# A nanobody against a fungal TUDOR domain-containing protein

The site posed a problem of mixed chemistry. Across its strands and loops, a cysteine and a methionine offered nonpolar surface among glutamates, amides and glycines. A binder had to cover the greasy parts without stranding the polar groups beside them.

The target was the hypervirulence associated protein TUDOR domain-containing protein from leotiomyceta, possibly a single domain of it, and the binder was a 118-residue nanobody. All structures and outcomes here are unverified computational predictions, not measurements.

Target sequence: MPQYKEGQNVRYKPVGGPDSNTPESTGCIMSVLTEPGTQAGRNVDASESRPRYEIENQNTGKTTTIYEENILGTV

Starting nanobody: QVQLVESGGGLVQAGGSLRLSCAASGSTSSIFQNGWYRQAPGKERELVAAIIVGSGRTYYADSVKGRFTISRDNAKNTVYLQMNSLKPEDTAVYYCAAFDARSLLYYWGQGTQVTVSS

The predicted pose of the binder on its target:
């Protein structure tokens, strides 16, 4: 089950695992997938047990897609 | 600091329309997102609509999709919520919110009452 909803601002790591040295980013969740579909112009896999999130970065405006484990929490 | 002032609330018959406005002043250059929230008596405050300042992308709660439209006038630092086909269930205090990317803080208006009579 997804923990986050569209419109929420979250802290996240766009690349690497949650414990990586990648700096935190902040952005807004734009869509949530619980089945395979398209996010950020890419075909991605998703399920109820592993939801996937499309996020727009607040500083760069770039959109990415990540699994829930890369979301560190709401702002 | 950011100050937000809502206007446009009031009493309206079911099926009617209202347009809410939210004027922002102060240090507004790093606002990333504007939103409208509402809270009915005895209920938790809920996000109704949001807009990303840069991209213009929008989000709507399922309960208002197709009826409400959020928009922003960047020159005036003003956010609007056009509310059409109003229902008694839309009765609430509506709050304007701004999320600032620099401070990572939300700023809130004082709220405006919307009452929809059957």

Residues are numbered sequentially along each chain, not by an antibody scheme. Each candidate was made from the baseline, the best design up to that point. All mutations were in the nanobody.

## CDR3 and CDR1 along the target's strands

L104T changed a CDR3 leucine that only grazed target Thr26, Gln58 and Val75. After this mutation, the nanobody was predicted to bind tighter, and the candidate became the baseline. Thr104 rested against target Thr26 and binder Tyr106 reached target Val75, although binder Arg57 lost its salt bridge to target Glu54. A smaller, partly polar side chain probably suited this rim better.

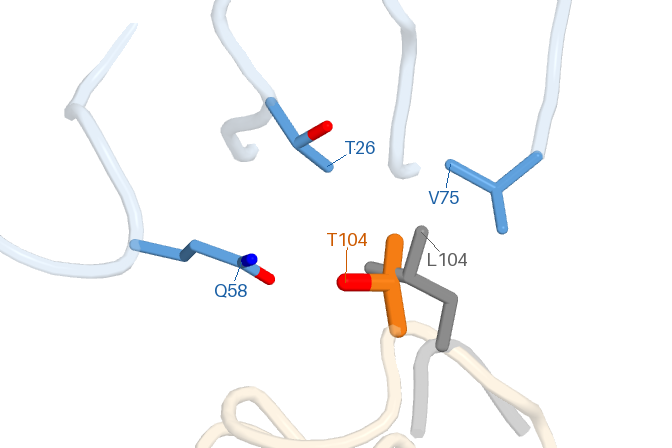
L104T beside target Thr26, Gln58 and Val75, with the old side chain gray, the new one orange and target residues blue. Each close-up shows one of several predicted models, with close polar atoms joined by dashes; the description keeps to bonds found in a majority of the models.

F32D, T104S and Y106R came together. Binder Phe32 had covered target Cys28 and Gln58, Thr104 had touched target Thr26, and Tyr106 had hydrogen-bonded to target Asn9 while contacting Val75. Predicted binding was sharply reduced, and no reliable pose emerged. Trading two aromatic rings for charges plausibly removed too much packing, but no single mutation could be blamed.

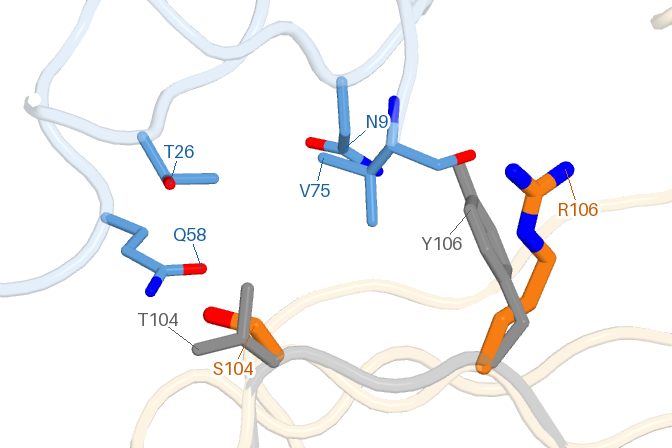
T104S and Y106R, laid onto the earlier design's pose, near target Asn9, Thr26, Gln58 and Val75.

F32R and I52V, in CDR1 and CDR2, altered two residues that lay against target Cys28, with Phe32 also touching Gln58. In the model, the pair appeared to compromise binding. Arg32 formed a salt bridge to target Glu56 and a hydrogen bond to the Gln58 backbone, but Val52 held no steady contact and binder Thr104 left target Thr26. The polar gains apparently did not repay the lost packing.

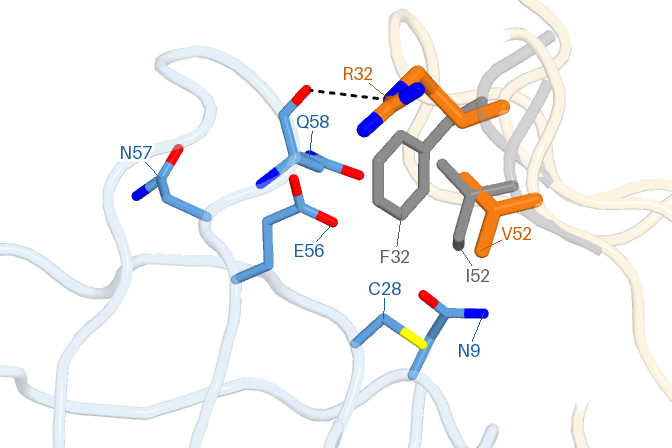
F32R and I52V near target Cys28, Glu56 and Gln58.

A101S, T104L and L105E all fell in CDR3. Ala101 had touched target Gln58 and hydrogen-bonded to it through its own backbone, Thr104 had met target Thr26, and Leu105 had no stable partner. Binding was expected to decrease relative to the baseline. The new residues kept the same contacts, which left the decline unexplained, though it agreed with the earlier preference for threonine at 104.

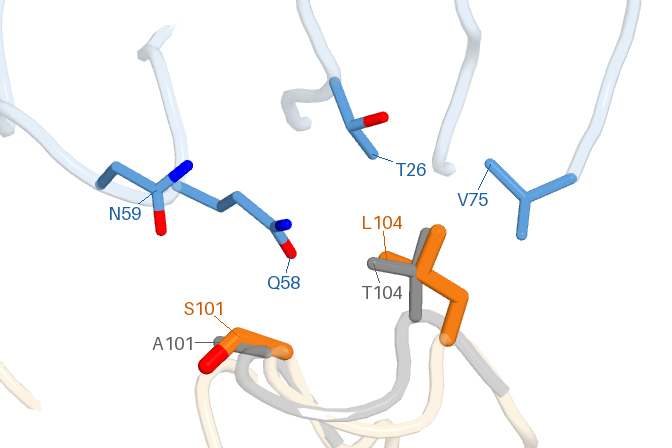
T104L and A101S near target Thr26, Gln58 and Val75.

F32Q alone replaced the ring lying on target Cys28 and Gln58. The resulting nanobody was predicted to bind far more loosely, and the model could not place it with confidence. In this baseline, a smaller, neutral amide probably could not stand in for the ring's broad surface.

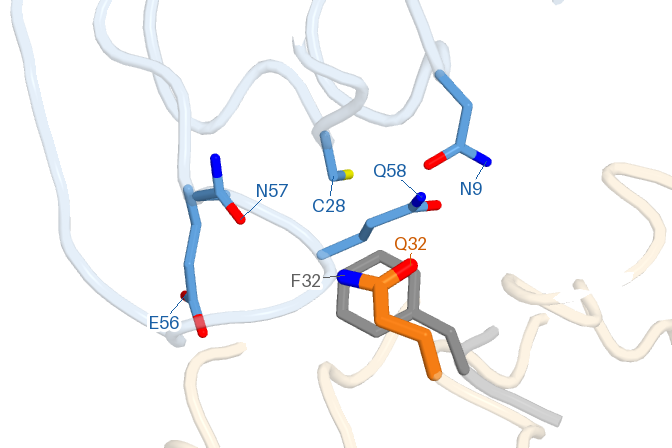
F32Q near target Cys28, Asn57 and Gln58.

## CDR2 around the target's Cys28 and Met30

I52V and Y59I trimmed two CDR2 side chains. Ile52 had touched target Cys28, while Tyr59 had spread over target Glu6, Gly7, Cys28 and Met30. Predicted binding improved greatly, and this became the baseline.

Val52 now met target Cys28, Met30 and Glu56, and Ile59 kept all the tyrosine's partners except Cys28. Binder Phe32 added target Gly27 and Asn57, and Ser55 hydrogen-bonded to target Glu56, while binder Leu47, Thr104 and Tyr106 gave up some packing. Since Val52 had found no steady partner while Tyr59 was present, removing that ring may have let CDR2 settle closer.

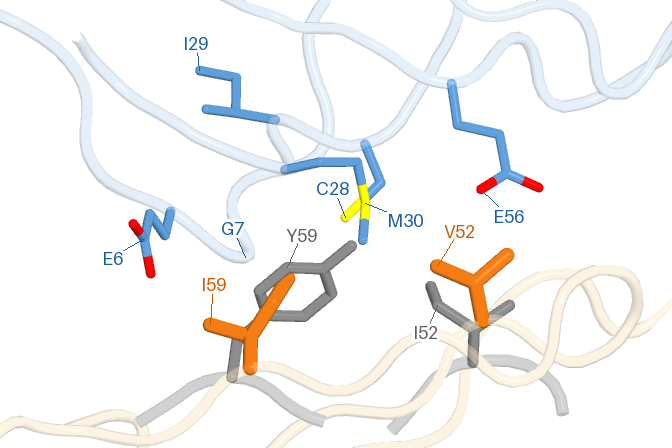
Y59I and I52V near target Glu6, Gly7, Cys28, Met30 and Glu56.

F32R, G54F and L105E followed. Phe32 had covered target Gly27, Cys28, Asn57 and Gln58, whereas Gly54 and Leu105 had made no lasting contact. The combination appeared to boost binding in the model, and all three were carried forward.

Phe54 lay across target Asn59, Thr60 and Gly61, Arg32 touched only Gln58, and Glu105 stayed clear. Binder Gln33 gained target Cys28 and a hydrogen bond to Gln58, and Ser55 added a backbone hydrogen bond to target Glu56. Binder Ile59 left target Gly7, and Ala101 lost its hydrogen bond. The new ring was a plausible source of the gain, since glycine leaves flat backbone open to packing, but G54F was never tested alone.

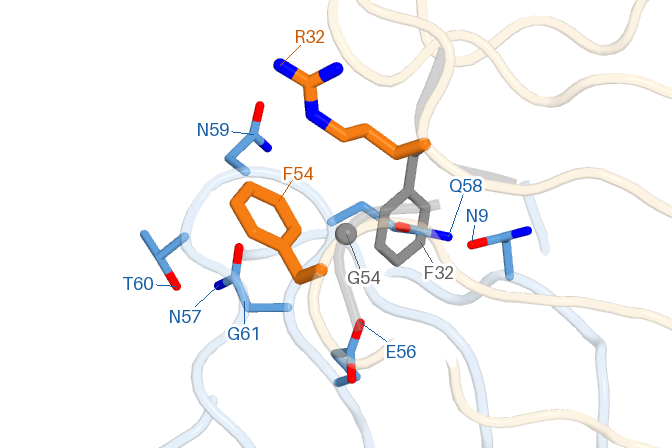
F32R and G54F near target Gln58, Asn59, Thr60 and Gly61.

Q33A, S55Y and I59L were combined. Gln33 had touched target Cys28 and hydrogen-bonded to Asn9, Gln58 and the Gly7 backbone. Ser55 had bonded to target Glu56, and Ile59 had rested on target Glu6 and Met30. Binding was expected to fall far below the baseline, and no dependable pose was found. Alanine cannot make the amide's hydrogen bonds, and tyrosine may have been too large for the serine's place.

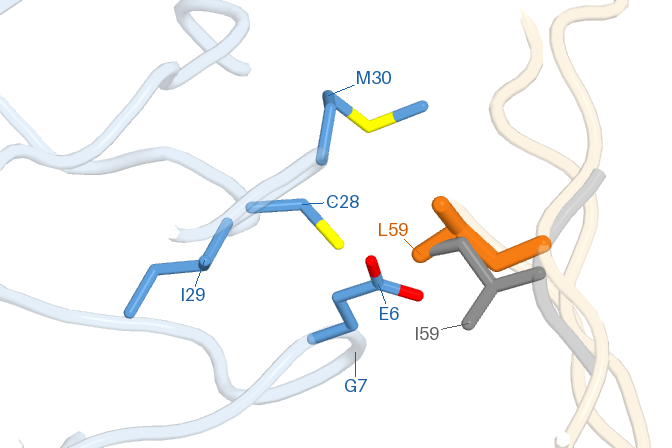
I59L near target Glu6, Gly7 and Met30.

R57E and I59L changed two residues flanking target Met30. Arg57 had also paired with target Glu54, a bridge present again in this baseline, and Ile59 had touched target Glu6. The nanobody was predicted to bind much more loosely, with no trustworthy pose. A carboxylate facing target Glu54 and nearby Glu56 would probably be repelled, though leucine may have contributed.

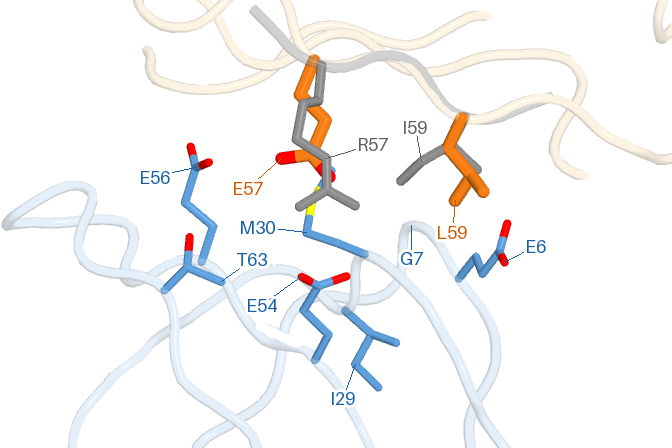
I59L and R57E, laid onto the earlier design's pose, near target Glu6, Met30, Glu54 and Glu56.

## The target's Gly7 and Asn9 and the neighboring surface

I59P, T104V and Y106F replaced the isoleucine on target Glu6 and Met30, a threonine brushing target Thr26, and the tyrosine hydrogen-bonded to target Asn9. Modelled binding was strongly reduced.

Pro59 kept both contacts and, like binder Leu47, reached target Gly7, while binder Lys65 paired with target Glu6. Val104 only skimmed target Thr26 and Val75. Phe106, lacking a hydroxyl, merely leaned on target Asn9, binder Phe99 left that residue, and binder Gln33 lost its bond to the target's Gly7 backbone. The weakened polar network may have outweighed the additions, and proline may have strained the backbone.

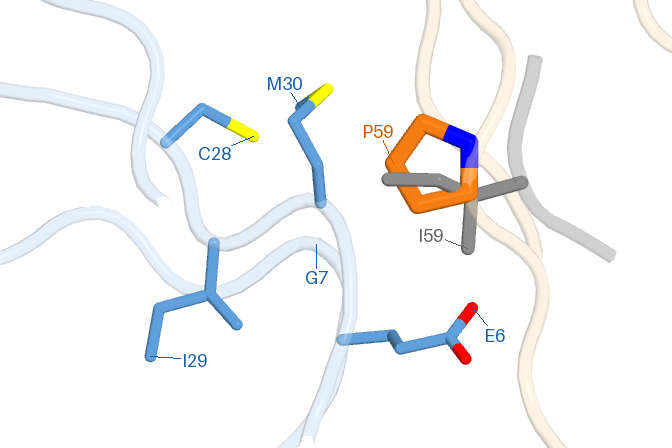
I59P near target Glu6, Gly7 and Met30.

R32F and I59Y restored two starting residues, replacing the arginine on target Gln58 and the isoleucine on target Glu6 and Met30. In the model, this appeared to compromise binding severely.

Both rings reached target Cys28, and binder Leu47, Ala101 and Tyr106 regained earlier contacts. However, binder Gln33 lost target Cys28 and its bond to Gln58, and Val52 lost target Met30. The rings seemed to crowd out better-placed neighbors, so broader coverage did not mean a better fit.

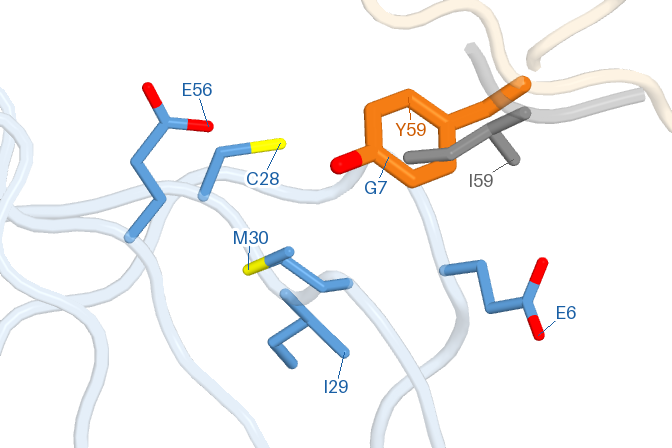
I59Y near target Glu6, Gly7, Cys28 and Met30.

F99L alone removed the CDR3 ring spanning target Asn9, Thr26, Gln58 and Val75. Binding was expected to decrease steeply relative to the baseline. Leu99 just grazed target Asn9 and Gln58, and binder Gln33 lost its contacts with target Gly7, Cys28 and Gln58. Binder Ile59 gained target Gly7 and Thr104 bonded to Gln58, apparently without compensating. The ring probably both filled this surface and held Gln33 in position.

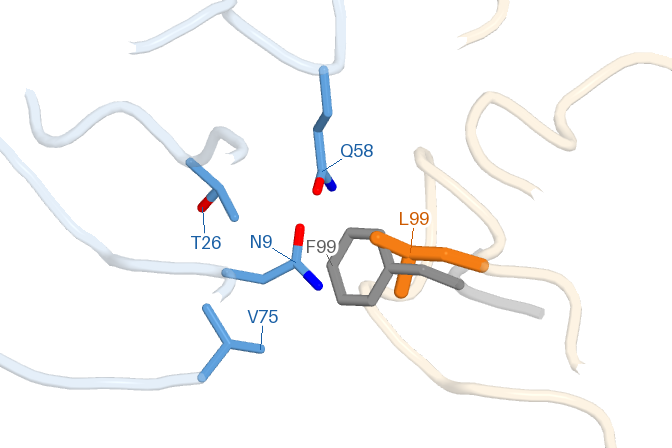
F99L near target Asn9, Thr26, Gln58 and Val75.

## The target's Glu54 to Gly61 stretch and the Cys28 patch

F54Q and R57F replaced the ring on target Asn59, Thr60 and Gly61 and the arginine that met target Met30 and Glu54. The nanobody was predicted to bind far more loosely and had no credible pose. Losing both the flat packing surface and the salt bridge was the likely cause, though their shares could not be separated.

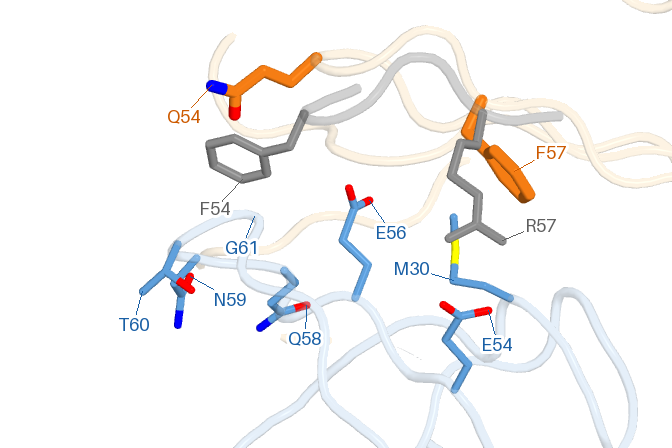
F54Q and R57F near target Met30, Glu54, Asn59, Thr60 and Gly61.

Q33N, V52I and A101L shortened one side chain and enlarged two. Gln33 had linked target Gly7, Asn9, Cys28 and Gln58, Val52 had met target Cys28, Met30 and Glu56, and Ala101 had touched target Gln58. Predicted binding was greatly reduced.

Asn33 kept only the bond to target Asn9, Ile52 lost target Glu56, and binder Ser55 lost its backbone bond there. Leu101 added target Thr26 and Asn59, and binder Arg32 bonded to the target's Gln58 backbone. Asparagine was probably too short to bridge the site, and the added bulk may have shifted the loops.

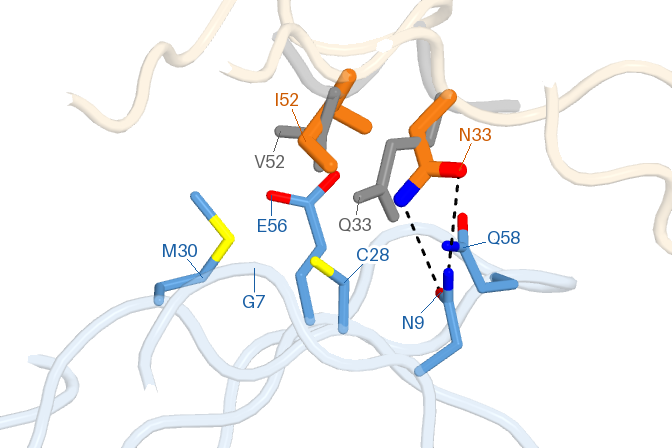
Q33N and V52I near target Gly7, Asn9, Cys28, Met30, Glu56 and Gln58.

Q33Y, F54Y and I59K altered the glutamine bonded to target Gly7, Asn9 and Gln58, the ring over target Asn59 to Gly61, and the isoleucine on target Glu6 and Met30. The set appeared to compromise modelled binding badly, leaving no convincing pose. Tyrosine probably could not reproduce the amide's network, and lysine brought charge near the methionine, but neither effect was isolated.

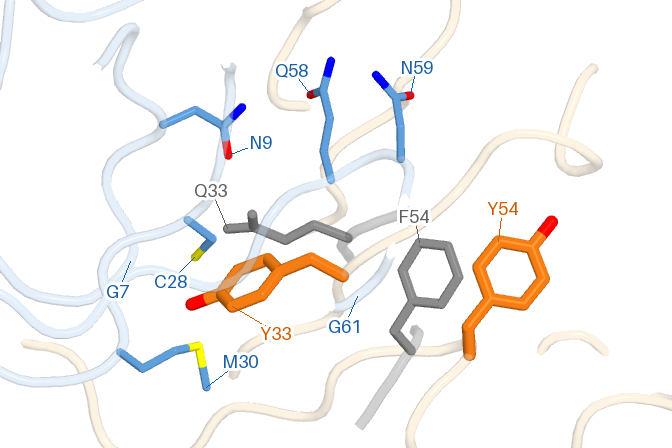
Q33Y and F54Y near target Gly7, Asn9, Gln58, Asn59 and Gly61.

V52D alone changed the valine seated on target Cys28, Met30 and Glu56. Binding was expected to drop far below the baseline, and the model reached no firm pose. Burying a carboxylate against two sulfur-containing side chains, next to another acid, would likely cost both desolvation and repulsion.

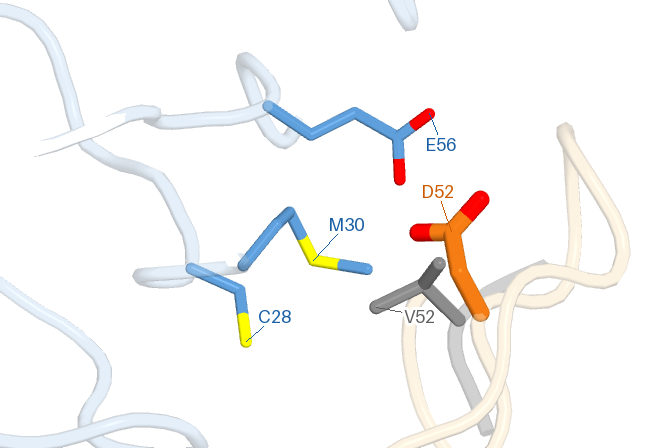
V52D near target Cys28, Met30 and Glu56.

## What the predictions favor

The best design carried F32R, I52V, G54F, Y59I, L104T and L105E. It was predicted to bind far better than the starting nanobody, through a confidently modelled interface.

Best design: QVQLVESGGGLVQAGGSLRLSCAASGSTSSIRQNGWYRQAPGKERELVAAIVVFSGRTIYADSVKGRFTISRDNAKNTVYLQMNSLKPEDTAVYYCAAFDARSTEYYWGQGTQVTVSS

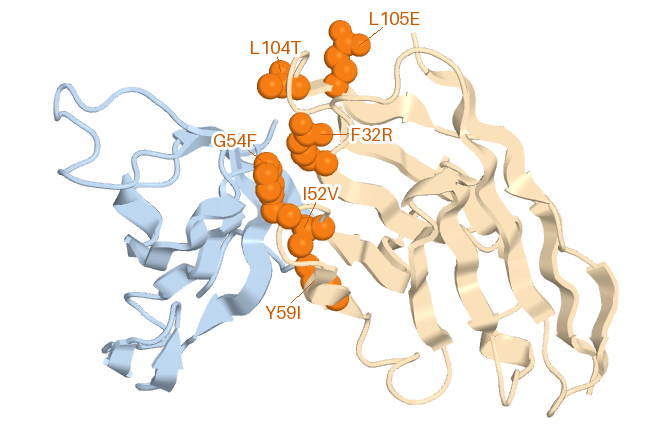
The final complex, with the target pale blue, the nanobody pale orange and side chains that differ from the start as orange spheres.

The predictions favored compact, branched hydrophobes at binder positions 52 and 59, around target Cys28 and Met30. They favored phenylalanine at 99, over target Asn9, Thr26, Gln58 and Val75, and less certainly at 54, over target Asn59 to Gly61.

The favored polar partners were binder Gln33, bridging target Gly7, Asn9 and Gln58, Tyr106 for target Asn9, Ser55 for target Glu56, and Arg57 for target Glu54. Each was changed only alongside other mutations, so its individual weight stayed uncertain. At the rim, Ala101 sufficed and threonine was preferred to leucine at 104. Position 32 worked with phenylalanine or arginine, depending on its neighbors.

The predictions argued against acids at 52 and probably 57, leucine in place of the ring at 99, a small polar residue at 32, and bulk that displaced Gln33 or Val52.